Client: The target is the dehydratase FabZ from Shewanella denitrificans: MSNQLNTMDIKEILKYLPHRYPFLLIDRVLDFTRGESLHAIKNVTINEPFFQGHFPVQPVMPGVLILEAMAQATGLLAFKTMSEEPSPNVLYYFAGIDKARFKRVVGPGDQIHFHVKMIKERRGIGVFIGEAYVDGELACSAEIMCARREISK

The starting design is a 66-residue minibinder: GNARARRQVRELRRMVEEARDDPGQKERFQAIVKQVVMSDADDELVARANEAVNAYFDVELERLAQ

Predicted complex (target, then binder):
Amino acid sequence: MSNQLNTMDIKEILKYLPHRYPFLLIDRVLDFTRGESLHAIKNVTINEPFFQGHFPVQPVMPGVLILEAMAQATGLLAFKTMSEEPSPNVLYYFAGIDKARFKRVVGPGDQIHFHVKMIKERRGIGVFIGEAYVDGELACSAEIMCARREISK
Amino acid sequence: GNARARRQVRELRRMVEEARDDPGQKERFQAIVKQVVMSDADDELVARANEAVNAYFDVELERLAQ
């Protein structure tokens, strides 16, 4: 019986996600269970590039970027569930978002905890429920559909 | 083979062909895809739904190239 969590540091995350600065929005995976769920974090700092434009007088993380980070977490779960090696020619990208809700403002100094659950994955289409928490409070929730696309061979 | 899923996949294909002229249907397209994935349809029909998703994205990429 293992007492260790299934973690992923940034070096491992970079193998699976094609996203890079400034669009890579997951710092660490704290645990996952293949075919079921994944727990990831993002540290939100004053140095985030989007605070320059959103907003100069009041730094607020855009809700759409919380959703983007959540979708990146679902992508990591999808890759780990498939048990195949990462491929630079395969992406999972947004195919739909339903029931998005934003319940708390997220800003510099916050650590976001993403909890994503796989509802269904069939033939390259995944449906997930995702929640984002800050300080134990729900900040964002949504239902996310992602689709596998092979770009080039 | 589920008869409903076959009708849904045919509808997805029609929507792909119409996407250049009627881009306002994307939310409905996505809803039908989700319905197929969540159904008891054969895996072959779900794979055809993903092919339609990829084809829809190809149409969108072609429109950006205009």

How does it sit?

Consultant: Its second and third helices lie against the target's strands. On helix 2, Val33, Val37 and Met38 cover a patch formed by target Lys120, Ile125, Val127 and Met145, while Lys34 pairs with target Asp98 and Glu143. The binder's connecting loop meets target Arg122, and helix 3 runs from target Arg123 to Tyr93 and Arg149. These structures, and every effect on binding we discuss, are computed estimates, plausible but unmeasured.

Client: What happens with aspartate in place of Val53 and serine in place of Asn54, both on helix 3?

Consultant: Predicted binding is weaker. Serine keeps hydrogen bonds with target Arg149 but loses asparagine's packing there and its bond to the target's Arg148 backbone. Aspartate puts a charge beside target Ala147, which offers it no partner. Either mutation could be responsible.

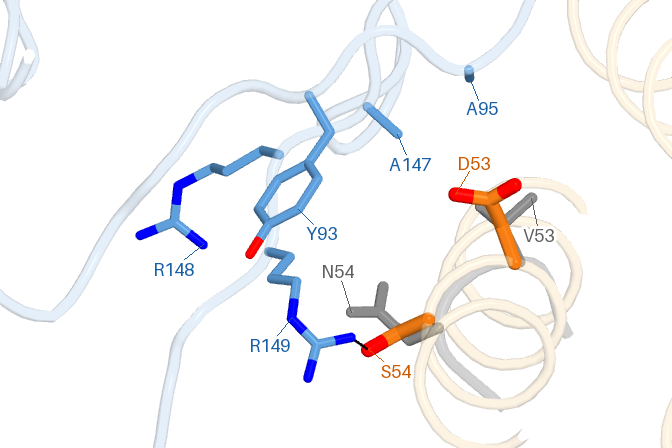
Aspartate in place of Val53 and serine in place of Asn54, near target Tyr93, Ala147 and Arg149, with old side chains gray, new ones orange and target residues blue. Throughout, dashed lines are the polar contacts of just the one model drawn; a bond that most other predictions lack is treated as absent in the text.

Client: And isoleucine in place of Val37, on helix 2?

Consultant: That candidate ranks worse. Isoleucine still rests on target Lys120 and Ile125, but the backbone hydrogen bond to target Arg122 disappears, and binder Lys34 loses touch with target Met145. Even one extra carbon seems to crowd this spot.

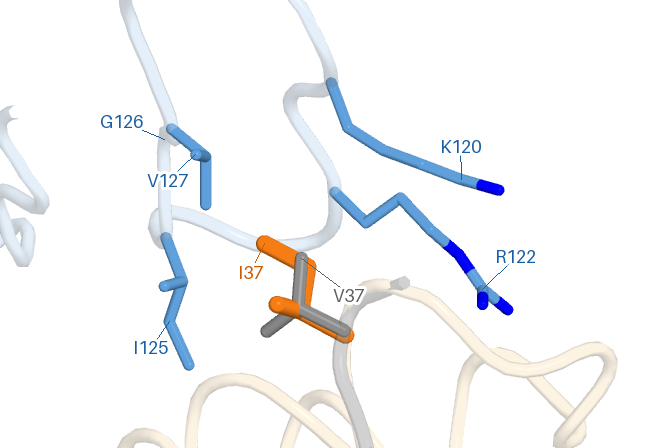
Isoleucine in place of Val37, near target Lys120, Arg122 and Ile125.

Client: What about asparagine in place of Asp58, on helix 3?

Consultant: Predicted binding is about the same. The salt bridge to target Arg149 becomes a hydrogen bond, suggesting that a neutral polar partner suffices here. The working design keeps aspartate.

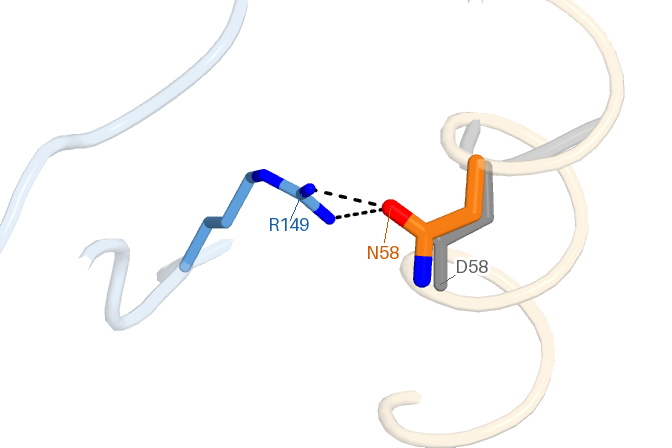
Asparagine in place of Asp58, with target Arg149.

Client: Suppose we take glutamate in place of Gln30 and valine in place of Ala47.

Consultant: The ranking hardly moves, and neither is kept. Glutamate cannot donate glutamine's hydrogen bond to the target's Ala95 backbone, and instead leans on Ala95 and Met145 there. Valine touches target Arg123 as alanine does.

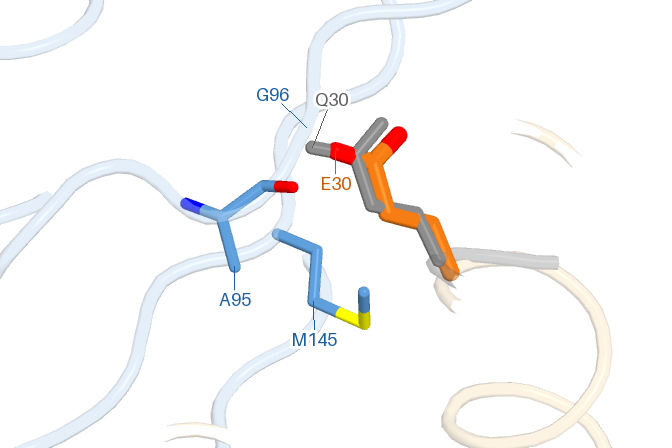
Glutamate in place of Gln30, near target Ala95, Gly96 and Met145.

Client: How about aspartate in place of Leu61, late in helix 3?

Consultant: The modelled interaction gets stronger. Leucine only grazes target Arg149, whereas aspartate forms a salt bridge with it. Binder Asn54 gives up its hydrogen bonds to that arginine, but the charge pairing apparently more than compensates. This becomes the working design.

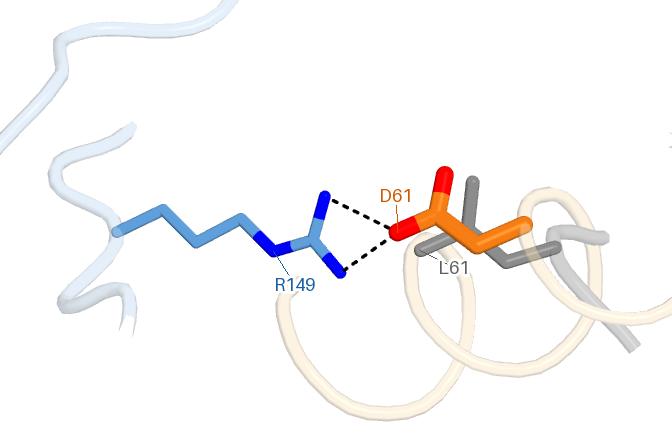
Aspartate in place of Leu61, with target Arg149.

Client: What does tryptophan do in place of both Met38 and Phe57?

Consultant: It is expected to make a weaker binder. At 38, packing shifts from target Lys120 toward Ile119, retaining Val127 and adding a backbone hydrogen bond to Lys120. At 57, the larger ring meets the same target Tyr93 and Arg149. These contacts don't clearly explain the decline.

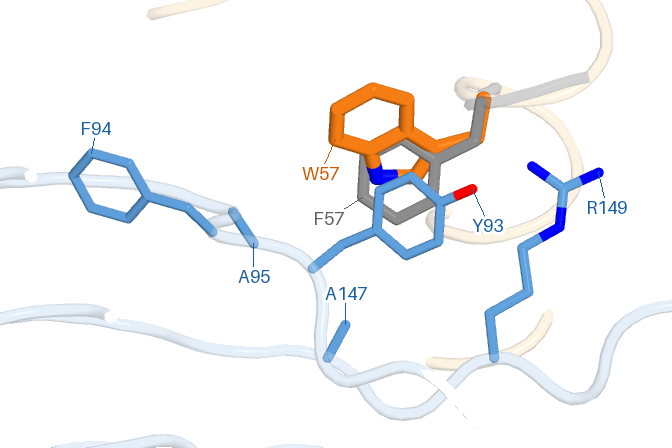
Tryptophan in place of Phe57, near target Tyr93, Ala95 and Arg149.

Client: And valine in place of Lys34, with tyrosine in place of Val46?

Consultant: The candidate ranks far worse, and its position on the target becomes uncertain. Valine cannot make lysine's salt bridges to target Asp98 and Glu143, and tyrosine may be too bulky where Val46 nestles against target Arg122 and Arg123. Both explanations are inferences from the working design.

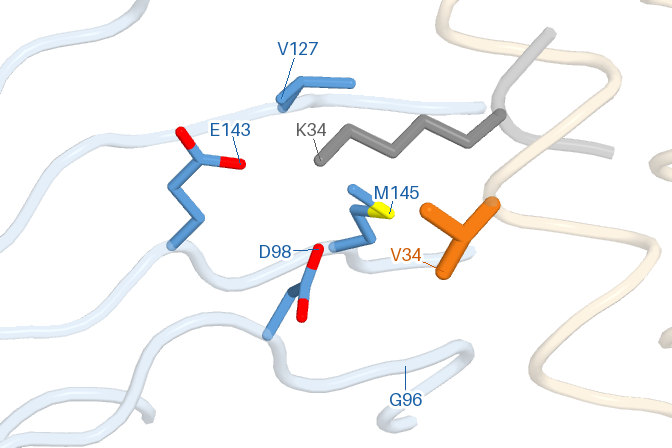
Valine in place of Lys34, near target Asp98, Glu143 and Met145.

Client: What about serine in place of Gln30 and leucine in place of Asn50?

Consultant: Predicted binding is stronger, and both enter the working design. Serine keeps the hydrogen bond to the target's Ala95 backbone with a shorter side chain. Leucine gives up asparagine's bonds to the backbone of target Arg123 and Arg148, but offers a nonpolar surface to target Ile125. Binder Val37 gains contact with target Arg122, and binder Phe57 with target Ala95 and Ala147, so the pair may let the helices settle closer.

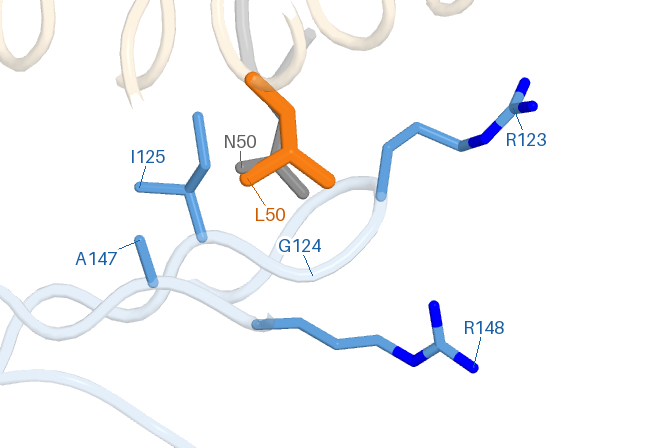
Leucine in place of Asn50, near target Arg123, Ile125 and Arg148.

Client: Now glycine in place of Ser39, in the loop, and isoleucine in place of Leu50?

Consultant: The modelled interaction gets much weaker. Backbone hydrogen bonds from binder positions 37 and 39 switch from target Arg122 to Lys120, and binder Asn54 loses its bond to target Arg148. Isoleucine touches target Arg123 as well as Ile125. Glycine's flexibility or isoleucine's branching near the backbone could be shifting the fit.

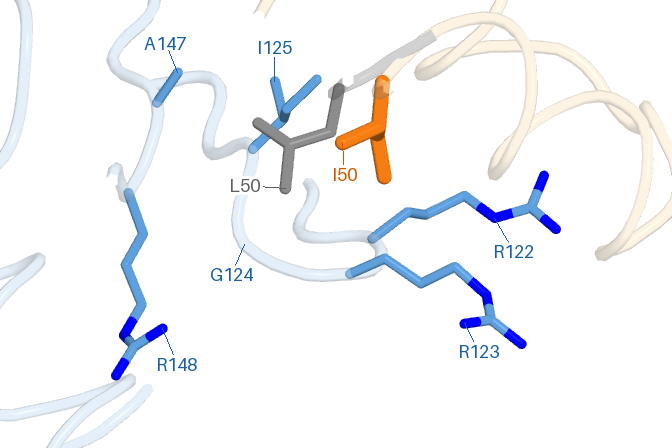
Isoleucine in place of Leu50, near target Arg123, Gly124 and Ile125.

Client: What does tyrosine in place of Val37 give?

Consultant: A far weaker predicted binder, with no dependable placement on the target. Valine fits among target Lys120, Arg122 and Ile125. As with isoleucine, the likely problem is space, and an aromatic ring needs much more.

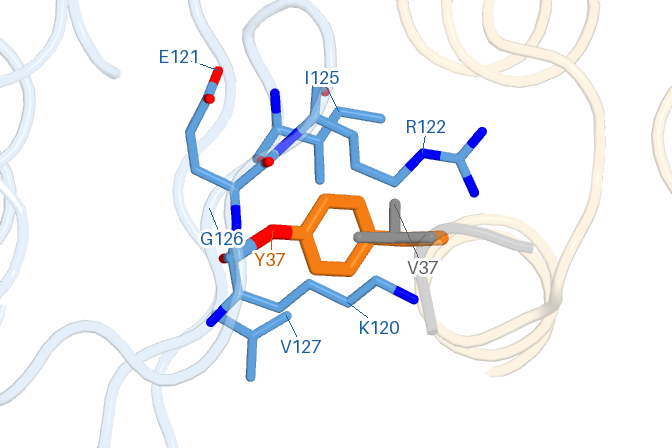
Tyrosine in place of Val37, near target Lys120, Arg122 and Ile125.

Client: And leucine in place of Val36, with isoleucine in place of Val46?

Consultant: This ranks better, and the working design takes both. Position 36 still only brushes target Arg122, and 46 still lies against target Arg122 and Arg123, so the contacts don't explain the gain. Isoleucine might cover the arginines' carbon chains more fully, or leucine might steady helix 2.

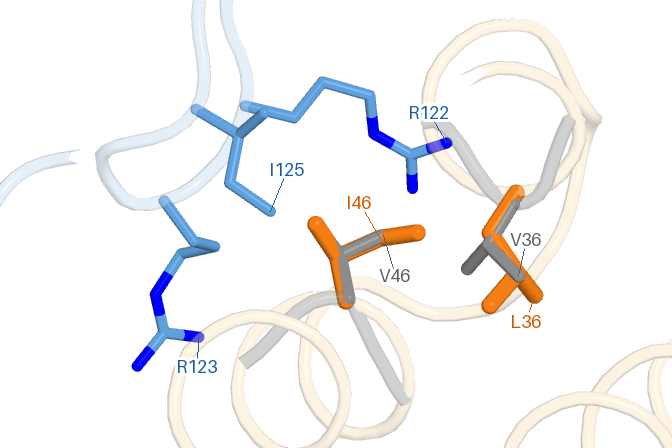
Leucine in place of Val36 and isoleucine in place of Val46, near target Arg122, Arg123 and Ile125.

Client: How about glutamate in place of Asp43 and asparagine in place of Leu50?

Consultant: Predicted binding weakens. Glutamate keeps the salt bridge to target Arg122 but stops touching Arg123. Asparagine regains its bond to the target's Arg123 backbone, while binder Phe57 loses target Ala147. That fits a preference for leucine at 50, though glutamate could also be the cause.

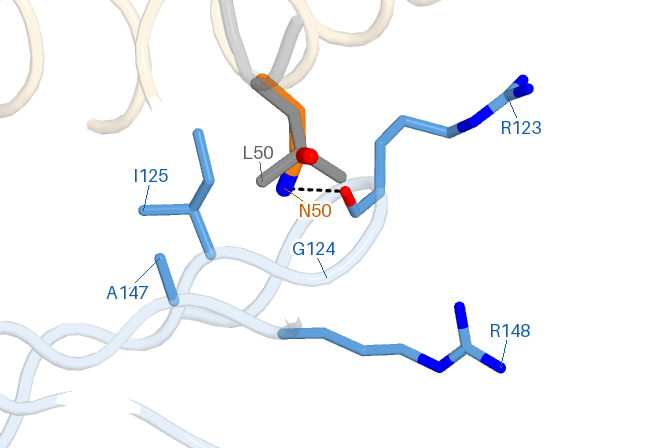
Asparagine in place of Leu50, near target Arg123, Ile125 and Ala147.

Client: What about glutamine in place of Met38 and lysine in place of Asp61?

Consultant: The candidate ranks worse. Glutamine only skims target Lys120, where methionine makes firm contact. Lysine removes a salt bridge to target Arg149 and finds no lasting partner, plausibly because both are positive. Binder Phe57 also loses target Ala147 and Arg149.

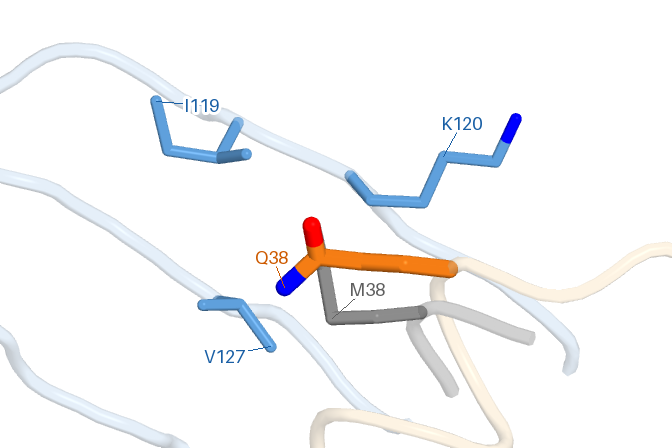
Glutamine in place of Met38, near target Ile119, Lys120 and Val127.

Client: And leucine in place of Ala47, with isoleucine in place of Val53?

Consultant: Predicted binding is essentially unchanged, so the working design stays. Leucine, like alanine, hardly reaches target Arg123. Isoleucine extends to target Ala95 and Ala147, but added contact need not improve a prediction.

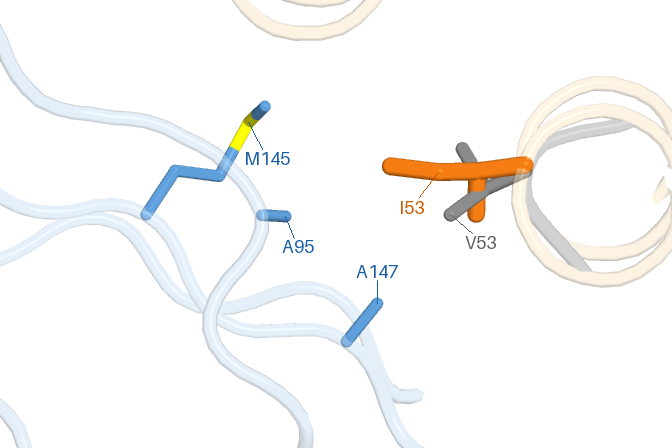
Isoleucine in place of Val53, near target Ala95, Met145 and Ala147.

Client: Suppose it is lysine in place of Ala47 and methionine in place of Leu50.

Consultant: The modelled interaction gets weaker. Lysine lies against target Arg123, bringing like charges together. Methionine reaches beyond target Ile125 to Ala147 and Arg148, but binder Val37 and Asn54 lose their hydrogen bonds to target Arg122 and Arg148, respectively. The new packing may come at their expense.

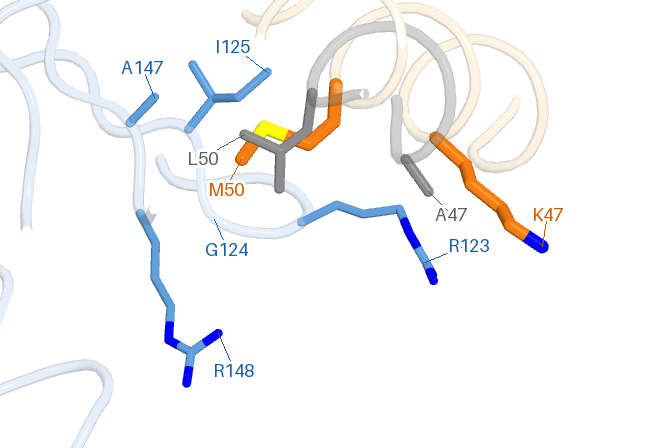
Lysine in place of Ala47 and methionine in place of Leu50, near target Arg123, Ile125 and Arg148.

Client: What does tyrosine do in place of both Ser30 and Asn54?

Consultant: It gives a weaker predicted binder. At 30, the hydrogen bond to target Ala95 gives way to packing against Ala95 and Met145. At 54, the bond to the target's Arg148 backbone survives, yet binder Asp61 and Phe57 lose target Arg149. Binder Glu27 also nears the like-charged target Asp98. The rings may be displacing their neighbours.

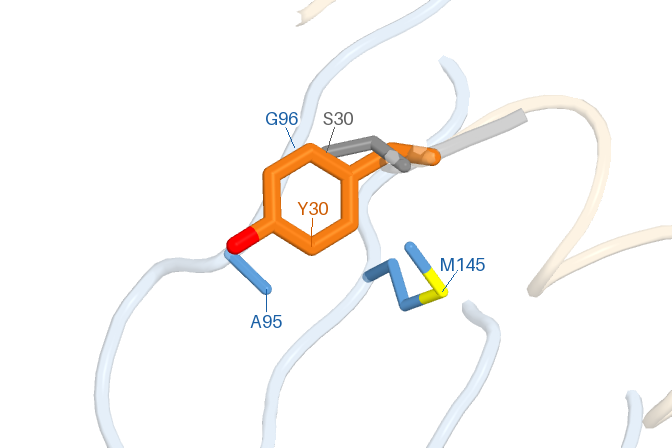
Tyrosine in place of Ser30, near target Ala95, Gly96 and Met145.

Client: And isoleucine in place of Asp58?

Consultant: Predicted binding is much weaker. The salt bridge to target Arg149 becomes mere nonpolar contact, and the binder shifts: its Lys26 reaches target Phe94 and Ala95, while its Val33, Asn54 and Phe57 lose target Ile125, Arg148 and Ala147, respectively. Since asparagine is tolerated, this position seems to need polarity more than charge.

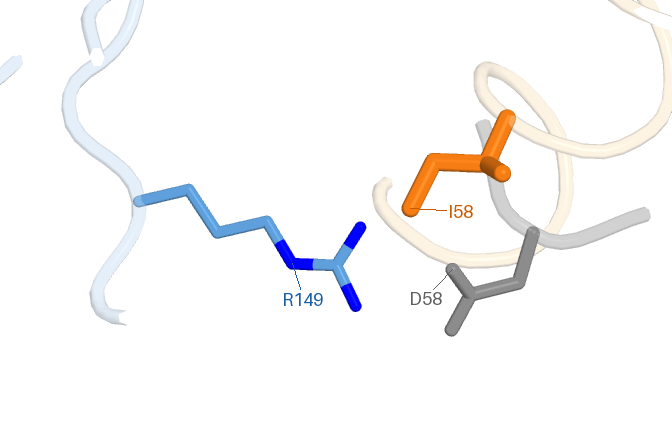
Isoleucine in place of Asp58, with target Arg149 and the old binder overlaid on the new pose.

Client: How about arginine in place of Val37 and tryptophan in place of Asp43?

Consultant: It ranks far worse, and no reliable binding arrangement emerges. Arginine would put a long, positive side chain in valine's tight spot between target Lys120 and Arg122. Tryptophan removes the salt bridge to that same Arg122. Either could be enough.

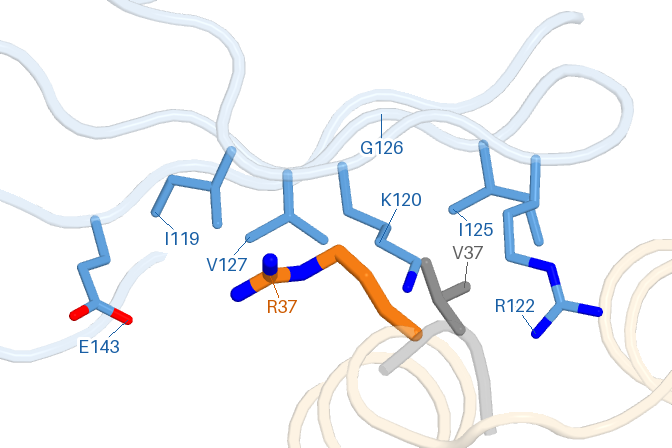
Arginine in place of Val37, overlaid on the earlier design's pose near target Lys120, Arg122 and Ile125.

Client: And glutamate in place of Lys34, with phenylalanine in place of Leu50?

Consultant: This candidate is expected to be a weaker binder. Glutamate faces target Asp98 and Glu143, turning salt bridges into likely repulsion. Phenylalanine spreads from target Ile125 onto Gly124 and Arg148, and binder Asn54 regains hydrogen bonds with target Arg149. The charge reversal is the natural suspect, though its effect isn't isolated.

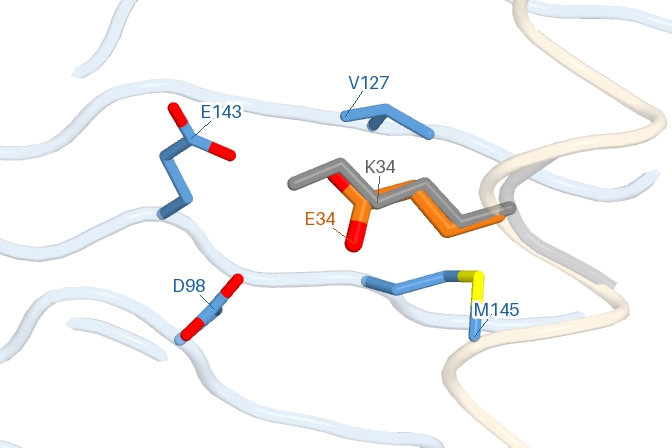
Glutamate in place of Lys34, near target Asp98, Val127 and Glu143.

Client: Which design comes out best overall?

Consultant: The working design carrying Ser30, Leu36, Ile46, Leu50 and Asp61. It ranks far better than the start, and its interface is predicted with confidence.

Its sequence is: GNARARRQVRELRRMVEEARDDPGQKERFSAIVKQLVMSDADDELIARALEAVNAYFDVEDERLAQ

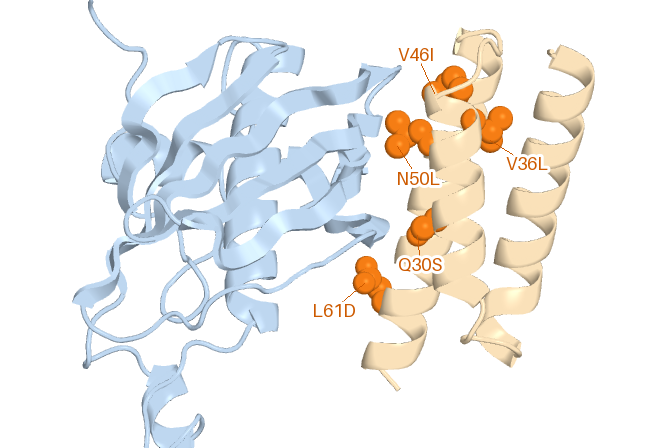
The final complex, with the target pale blue, the binder pale orange and side chains that differ from the start as orange spheres.

Client: So what does this target want from a binder?

Consultant: The predictions favor a closely fitted nonpolar centre with complementary charges around it. Binder Val33, Val37 and Leu50 cover target Ile125, Met38 rests on target Lys120, Ile46 lies along target Arg122 and Arg123, and Phe57 spans target Tyr93, Ala95, Ala147 and Arg149.

Around that centre, they favor lysine at 34 for target Asp98 and Glu143, aspartate at 43 for target Arg122, and aspartate at 61 for target Arg149, with aspartate or asparagine at 58. Binder Ser30 and Asn54 hydrogen-bond to the target's backbone, while the binder's backbone at 37, 39 and 41 holds target Arg122.

The clearest things to avoid are anything larger than valine at 37 and a nonpolar side chain at 58. With less certainty, because those mutations come in pairs, the predictions also disfavor like charges facing each other, glycine at 39, replacing Leu50, and large rings added where smaller side chains already fit.